# Reading a minibinder's interface with FAAP24

The starting design is a 67-residue minibinder that lays two helices against Fanconi anemia core complex-associated protein 24 (FAAP24).

Target sequence: MTTKANSPVTAGSIVVPLGHMIGNEKWRGSELAQRLQGKVRLIFEDGLGLVDFHLPNRTCILLISEADLVAGDEFKRRLVRFRNASSLRGIVIVEKTPISDQYYLGVQKLVVLELGMVLLPVANQGEASQLIIQLVREQSRDRGSNPFVGRQRARPAEPAVLQALQRIPGVGRTKALLLLQRFGSIHRLCNADSQELEQAVGQTAAQQIYTFLHS

Starting design: LPRLSAREARAIFDEALDILYRILARVAGTGAPDYVAYLWRNEREQGEEADVLVEEVEEEERRARRQ

This is the structural model for those sequences.
Amino acid sequence: MTTKANSPVTAGSIVVPLGHMIGNEKWRGSELAQRLQGKVRLIFEDGLGLVDFHLPNRTCILLISEADLVAGDEFKRRLVRFRNASSLRGIVIVEKTPISDQYYLGVQKLVVLELGMVLLPVANQGEASQLIIQLVREQSRDRGSNPFVGRQRARPAEPAVLQALQRIPGVGRTKALLLLQRFGSIHRLCNADSQELEQAVGQTAAQQIYTFLHS
Amino acid sequence: LPRLSAREARAIFDEALDILYRILARVAGTGAPDYVAYLWRNEREQGEEADVLVEEVEEEERRARRQ
Repeated sequence: MTTKANSPVTAGSIVVPLGHMIGNEKWRGSELAQRLQGKVRLIFEDGLGLVDFHLPNRTCILLISEADLVAGDEFKRRLVRFRNASSLRGIVIVEKTPISDQYYLGVQKLVVLELGMVLLPVANQGEASQLIIQLVREQSRDRGSNPFVGRQRARPAEPAVLQALQRIPGVGRTKALLLLQRFGSIHRLCNADSQELEQAVGQTAAQQIYTFLHS
Repeated sequence: LPRLSAREARAIFDEALDILYRILARVAGTGAPDYVAYLWRNEREQGEEADVLVEEVEEEERRARRQ
């Protein structure tokens, strides 16, 4: 047994247990924090700097609100400092509302193209809380039953995608193969109109798929 | 700051979609239809926006090669 220089005690690294999250003190008493409490074990700390939340699996969150976008360019400095301050997996959550939508393309270019981080839009803090709760819960032991989780092993995507498509009501293996052959990806499938779906799988299944995707 | 290539940008967008897929599969069938619909809609919009941005980067790369 050997002791390494990278032990958690010496690096100031934050280790977050499964089912827990650490929030920046500025969120104490907020609506977002109230929605998170009771769903995950939320602990507040002062010393998080610009990071809003630390999640399990070495993940950290920065939330950019509608107000941040409207107030001017300060959010850009926060993003750069967030990217630079963290050797962890950074996820940026942005409020995309009818008011802030005009800024979204610029945020997307900065976060993804310039800073190389994941960007996830939400309409409000309710959706932000639900997204964060599910990110914390991603580490559950039930991942084996989730057809999409197999992607992390870099094994053939087609079997996992084929299994995922079969979860759509009215879609068995034959129809899942037809959809995959016709559209090539879930992204293309979600963008298909009802006529394109009918051409691939027939009228009854197409209606079920369209309703499921657009509800 | 180094700018991502088109391939690197696609990988970031694919990671975002993979997160949404994992959440969708987890919450599908839980009786939260509005949130399920939101996740499917967000997946679609992310893919459309990714395609637009990646095409812009690819076009910029082509112009840089031609002078």

The binder's opening loop and the start of helix 1 cover a nonpolar patch around target Val112, Leu113 and Val118, and helix 1 continues toward target Gln134 and Glu138. Helix 2 hydrogen-bonds to the backbone of target Pro121 and settles its Trp40 among target Ile186, Cys190, Phe212 and Leu213. Plausible as they may seem, all structures and binding effects here are computed, not measured.

## L4D and A25H

Binder Leu4, in the opening loop, rests on target Leu113 and Gly116 and shares a backbone hydrogen bond with Leu113. Ala25 in helix 1 has no steady partner. Is the L4D, A25H variant predicted to be a poorer binder than the starting design?

Yes, far poorer, with no reliable pose. A charge on the nonpolar patch is a likely cause, though the histidine may contribute.

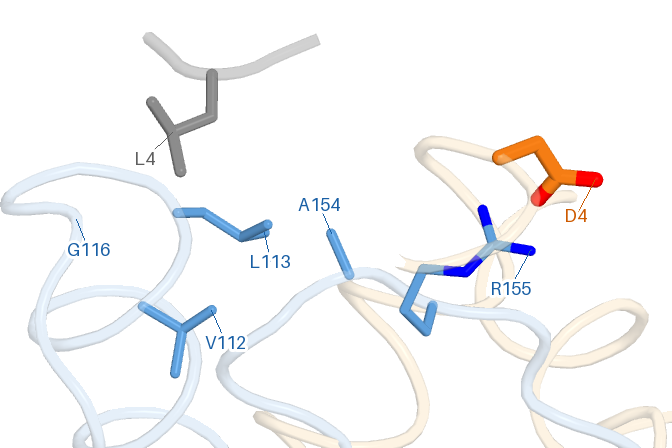
L4D overlaid on the earlier pose, with the old side chain gray, the new one orange and target residues, including Leu113 and Gly116, blue. These views use one predicted model apiece and draw its polar contacts as dashes; some don't hold up in repeat predictions, and the text doesn't count them.

## L4N and F13E

Binder Leu4 now becomes asparagine, while Phe13, which lies in helix 1 against target Gln108 and Val112, becomes glutamate. Does the modelled binder become less sticky?

Yes, much less, and its placement is uncertain. Both mutations trade hydrophobic side chains for polar ones, which probably serve this patch poorly.

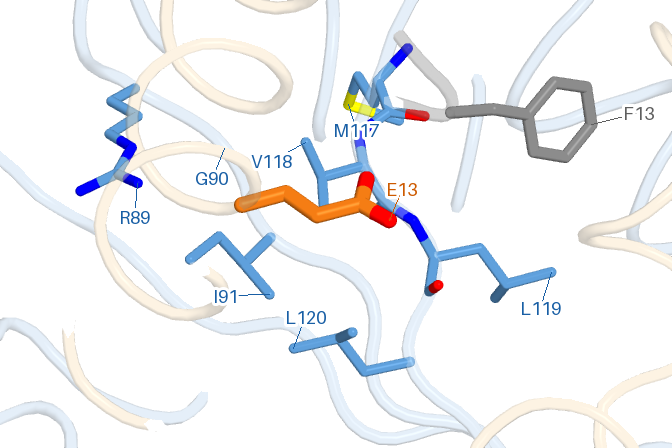
F13E overlaid on the earlier pose, with target Arg89, Val118 and Leu120.

## A16Y and L53W

Binder Ala16 in helix 1 grazes target Val118, Leu119 and Leu120, and Leu53 in helix 2 leans on target Gln108 and Lys109. Which way does predicted binding move when both become aromatic?

Sharply downward, with no dependable pose. One or both rings may be too large for the available space.

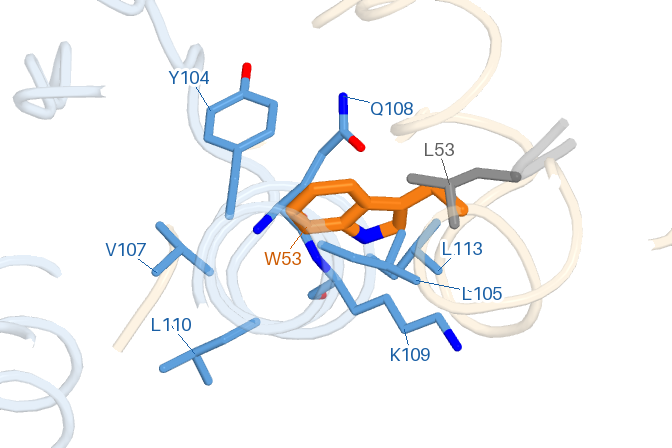
L53W overlaid on the earlier pose, with target Leu105, Gln108 and Lys109.

## L1D and A25S

Binder Leu1, at the chain's tip, brushes target Glu114 and Leu115, while binder Ala25 is free. True or false: L1D with A25S weakens predicted binding.

False; it barely shifts, and the start remains the running best. Asp1 finds no lasting partner and Ser25 only skims target Ala160, so little seems lost or gained.

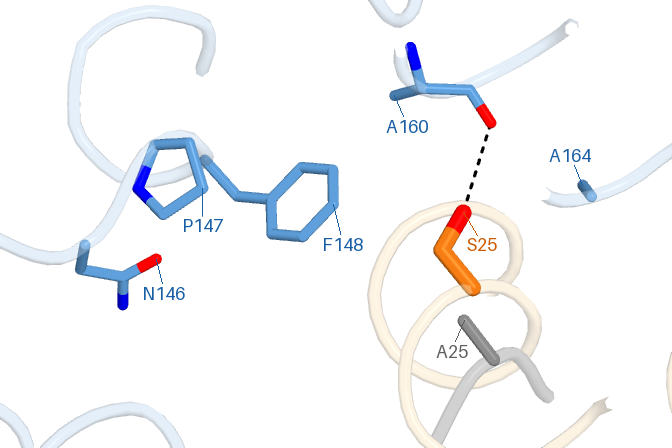
A25S with target Phe148, Ala160 and Ala164.

## Y21L and I23Q

In the binder's helix 1, Tyr21 meets target Phe148 and Ile186, and Ile23 meets target Gln134. Is the Y21L, I23Q variant expected to be a poorer binder than the running best?

Yes, far poorer, and it cannot be placed with confidence. Packing may suffer at either position, but their effects cannot be separated.

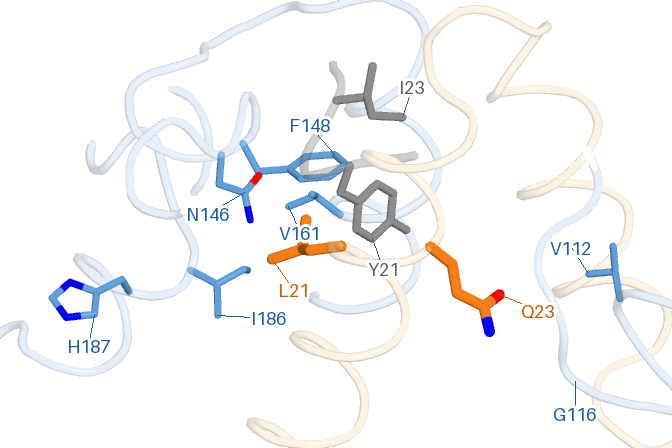
Y21L and I23Q with target Phe148, Ile186 and His187.

## L53S

Binder Leu53, the neighbor of target Gln108 and Lys109, now changes alone. With serine there, is the binder predicted to be less sticky?

Yes, much less, and no clear pose emerges. Glutamine and lysine have carbon-rich stems beneath their polar tips, and leucine probably covers these as a small, polar serine cannot.

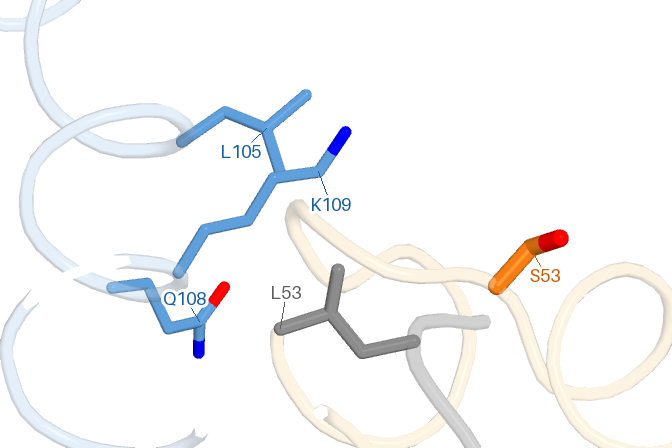
L53S overlaid on the earlier pose, with target Leu105, Gln108 and Lys109.

## Y35F

Binder Tyr35, early in helix 2, lies against target Gln130. Which way does computed binding move when Y35F removes its hydroxyl?

Strongly upward, and this variant becomes the running best. Phe35 keeps target Gln130 and adds Leu131 and Gln134, while binder Arg3 now reaches target Leu113. With no hydroxyl to strip of water, the ring probably nestles more easily against this target helix.

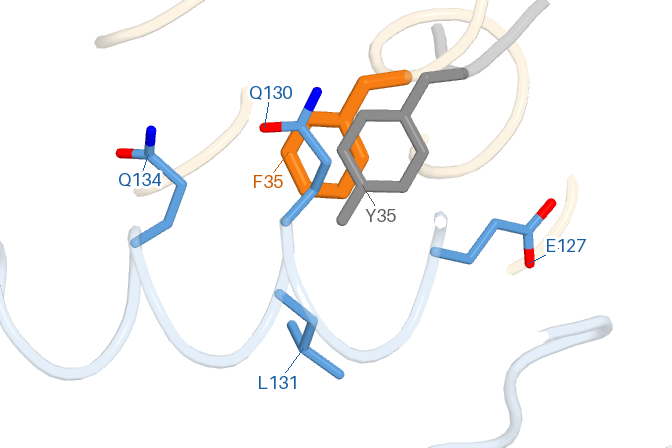
Y35F with target Gln130, Leu131 and Gln134.

## N42W and E43Y

In helix 2, binder Asn42 hydrogen-bonds to the backbone of target Pro121. Binder Glu43 touches target Ile186 and His187 and bonds to the latter's backbone. True or false: N42W with E43Y weakens predicted binding.

True, it weakens. Trp42 touches target Lys96 and Pro121, and Tyr43 keeps Ile186, but both hydrogen bonds vanish, as does one from binder Glu48 to target His187. The added bulk apparently fails to repay those losses, despite a new bond from binder Gln46 to target Tyr104.

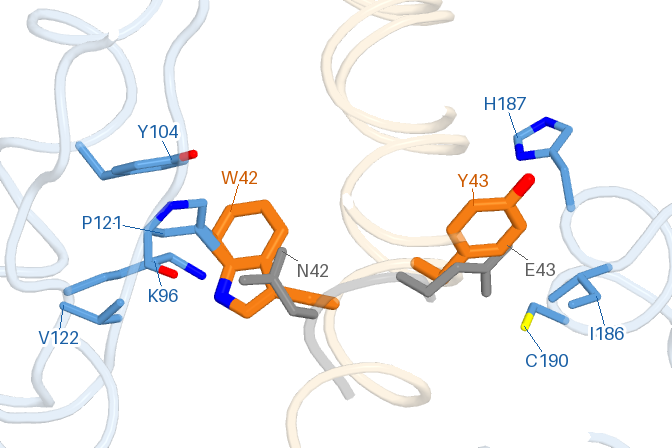
N42W and E43Y with target Lys96, Pro121, Ile186 and His187.

## A28D and D51Y

Binder Ala28, in the loop between the helices, touches target Arg167 and hydrogen-bonds to it through its own backbone. Asp51 in helix 2 bonds to target His187. Is the A28D, D51Y variant predicted to bind more poorly?

Yes, far more poorly. Asp28 hardly reaches Arg167, Tyr51 has no stable partner, and binder Asn42, Glu48 and Glu49 lose hydrogen bonds too. The disturbance seems to spread along helix 2.

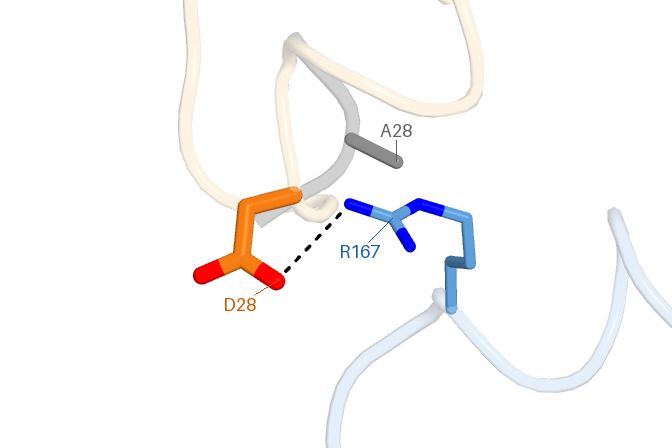
A28D with target Arg167, the old binder overlaid on the new pose.

## R3G and I19W

Binder Arg3, in the opening loop, rests on target Leu113. Ile19 in helix 1 lightly meets target Arg89, Ile91, Val118, Leu120 and Leu135. With R3G and I19W, does the modelled binder lose stickiness?

Yes, a great deal, and its pose is unresolved. Tryptophan may crowd an enclosed position, glycine may loosen the loop, or both.

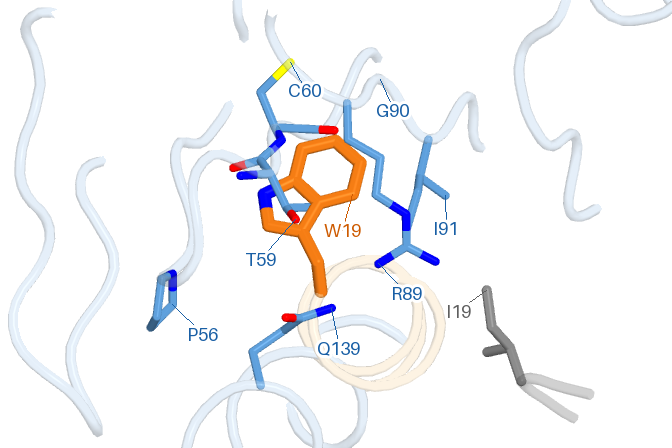
I19W overlaid on the earlier pose, with target Arg89, Gly90 and Ile91.

## D18E and Y21E

In helix 1, binder Asp18 grazes target Arg155 and Pro156. Binder Tyr21 now sits against target Pro156, Val161 and Ile186, bonding to the Ile186 backbone. Where does predicted binding go when both become glutamate?

Far downward, with no trustworthy pose. That leaves no contacts to explain the result or show which mutation is responsible.

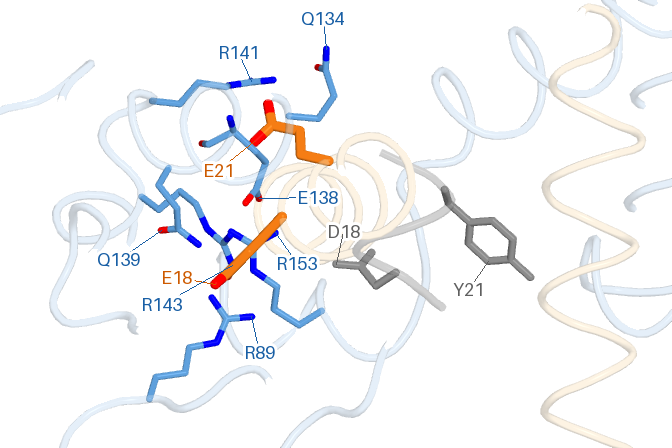
D18E and Y21E overlaid on the earlier pose, with target Glu138, Arg141 and Arg153.

## I12V and A32D

Binder Ile12 in helix 1 covers target Val112, Gly116 and Val118, while Ala32 in the connecting loop has no regular contact. True or false: I12V with A32D is expected to weaken binding.

False; predicted binding strengthens, and both mutations join Y35F in the running best. Val12 keeps the patch and adds target Met117, and Asp32 hydrogen-bonds to target Gln130. Either gain might outweigh the hydrogen bonds that binder Ala28 and Glu43 give up.

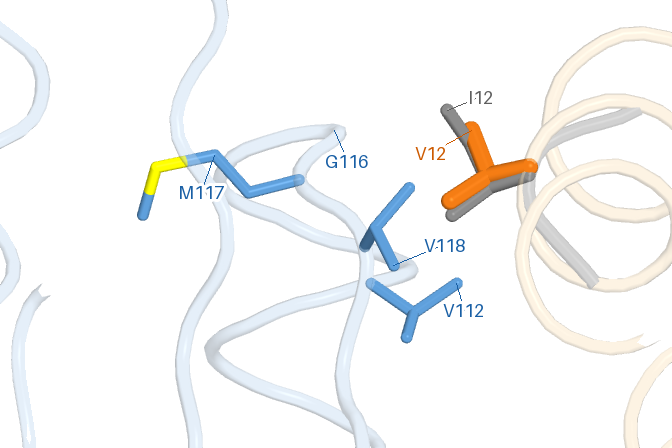
I12V with target Val112, Gly116, Met117 and Val118, the old binder overlaid on the new pose.

## D14L

Binder Asp14 in helix 1 makes no lasting contact with the target. Is the D14L variant a poorer predicted binder than the running best?

Yes, far poorer. Leu14 finds no partner either, yet the pose shifts and binder Arg41 loses its salt bridge to target Glu127. Local contacts do not explain this; perhaps the negative charge matters at longer range.

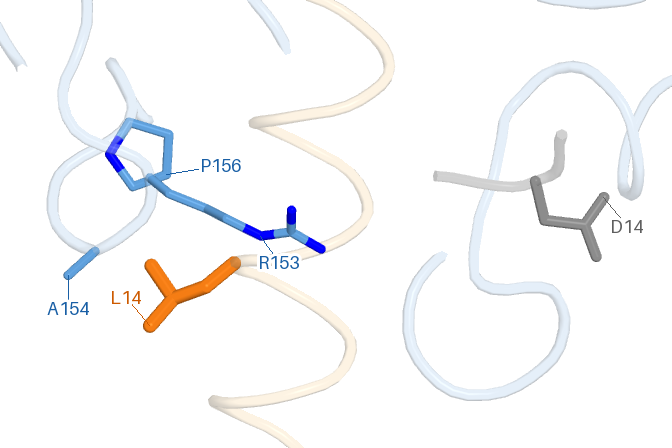
D14L with target Arg153, Ala154 and Pro156, the old binder overlaid on the new pose.

## D14E and T30W

Binder Asp14 now lengthens but keeps its charge, and Thr30, a similarly unengaged loop residue, becomes tryptophan. Is the binder expected to become less sticky?

Yes, much less. Neither new side chain engages, the pose moves, and binder Tyr21, Gln46 and Leu53 lose some packing. Charge at position 14 evidently does not suffice to protect this variant, though the tryptophan could be at fault.

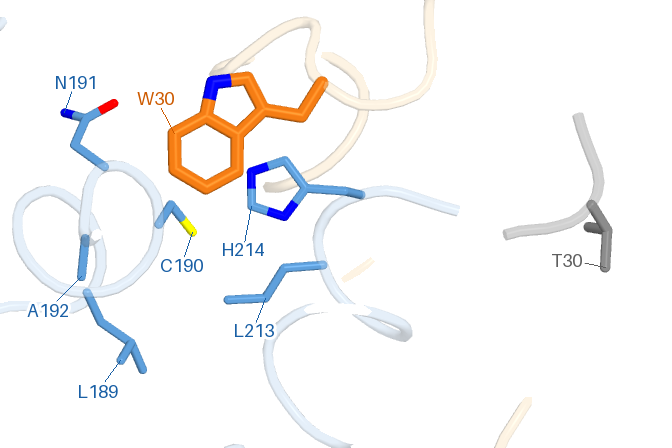
T30W with target Cys190, Asn191 and Leu213, the old binder overlaid on the new pose.

## Y21E and E43I

In the running best, Tyr21 of helix 1 lies on target Ala160, Val161 and Ala164, and Glu43 of helix 2 just brushes target Ala160. Which way does computed binding move with Y21E and E43I?

Upward, and both are carried forward. In a shifted pose, Glu21 meets target Pro156, Ile186 and His187, hydrogen-bonding to the histidine's backbone and side chain. Ile43 also lies against Ile186 and His187, and binder Asp14 gains a salt bridge to target Arg153.

Y21E fares badly alongside D18E, so context matters. Removing binder Glu43 may let another acid approach this site without repulsion, although no variant isolates that effect.

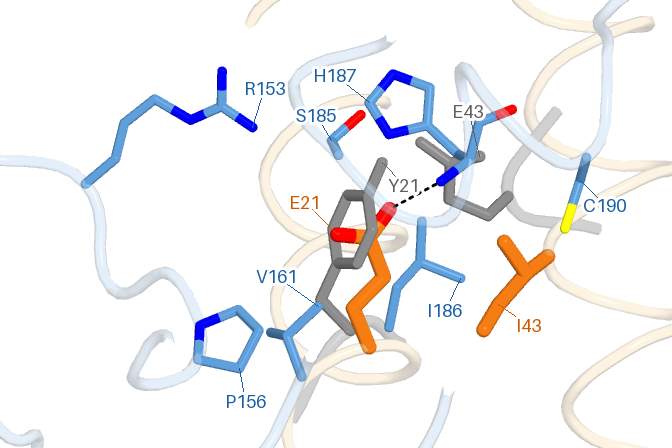
Y21E and E43I with target Pro156, Ile186 and His187.

## L1M and V57L

Binder Leu1 now touches target Val80, and Val57 in helix 2 touches target Leu113. True or false: L1M with V57L weakens predicted binding.

False; it stays about level, and the running best stands. Met1 merely skims target Glu114 and Leu115, while Leu57 keeps Leu113. These conservative mutations appear to be tolerated.

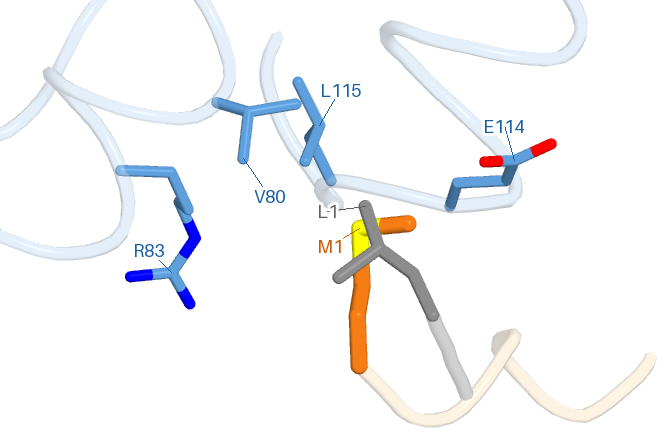
L1M with target Val80, Arg83, Glu114 and Leu115.

## What this target wants from a binder

The best design overall carries I12V, Y21E, A32D, Y35F and E43I, and is predicted to bind far better than the start.

Final design: LPRLSAREARAVFDEALDILERILARVAGTGDPDFVAYLWRNIREQGEEADVLVEEVEEEERRARRQ

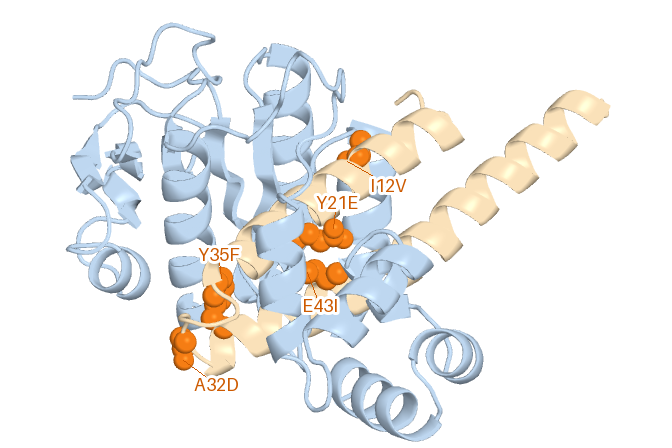
The final complex, with the target pale blue, the binder pale orange and side chains that differ from the start as orange spheres.

The predictions favor fitted hydrophobic side chains: binder Leu4, Val12 and Phe13 on the patch around target Val112, Leu53 against target Gln108, and Phe35 beside target Leu131. The last two have the cleanest evidence, from single mutations. Binder Trp40 stays among target Ile186, Phe212 and Leu213, though no variant tests it.

They also favor well-placed polar groups: binder Asn42 at the backbone of target Pro121, Asp32 at target Gln130, Asp14 near target Arg153, and Glu21, accompanied by a nonpolar Ile43, at target His187.

They disfavor serine at binder position 53 and leucine at 14. Paired mutations warn, less precisely, against polar side chains at 4 and 13, large aromatics at 16, 19, 30 and 53, and trading the hydrogen bonds at 42 and 51 for bulk.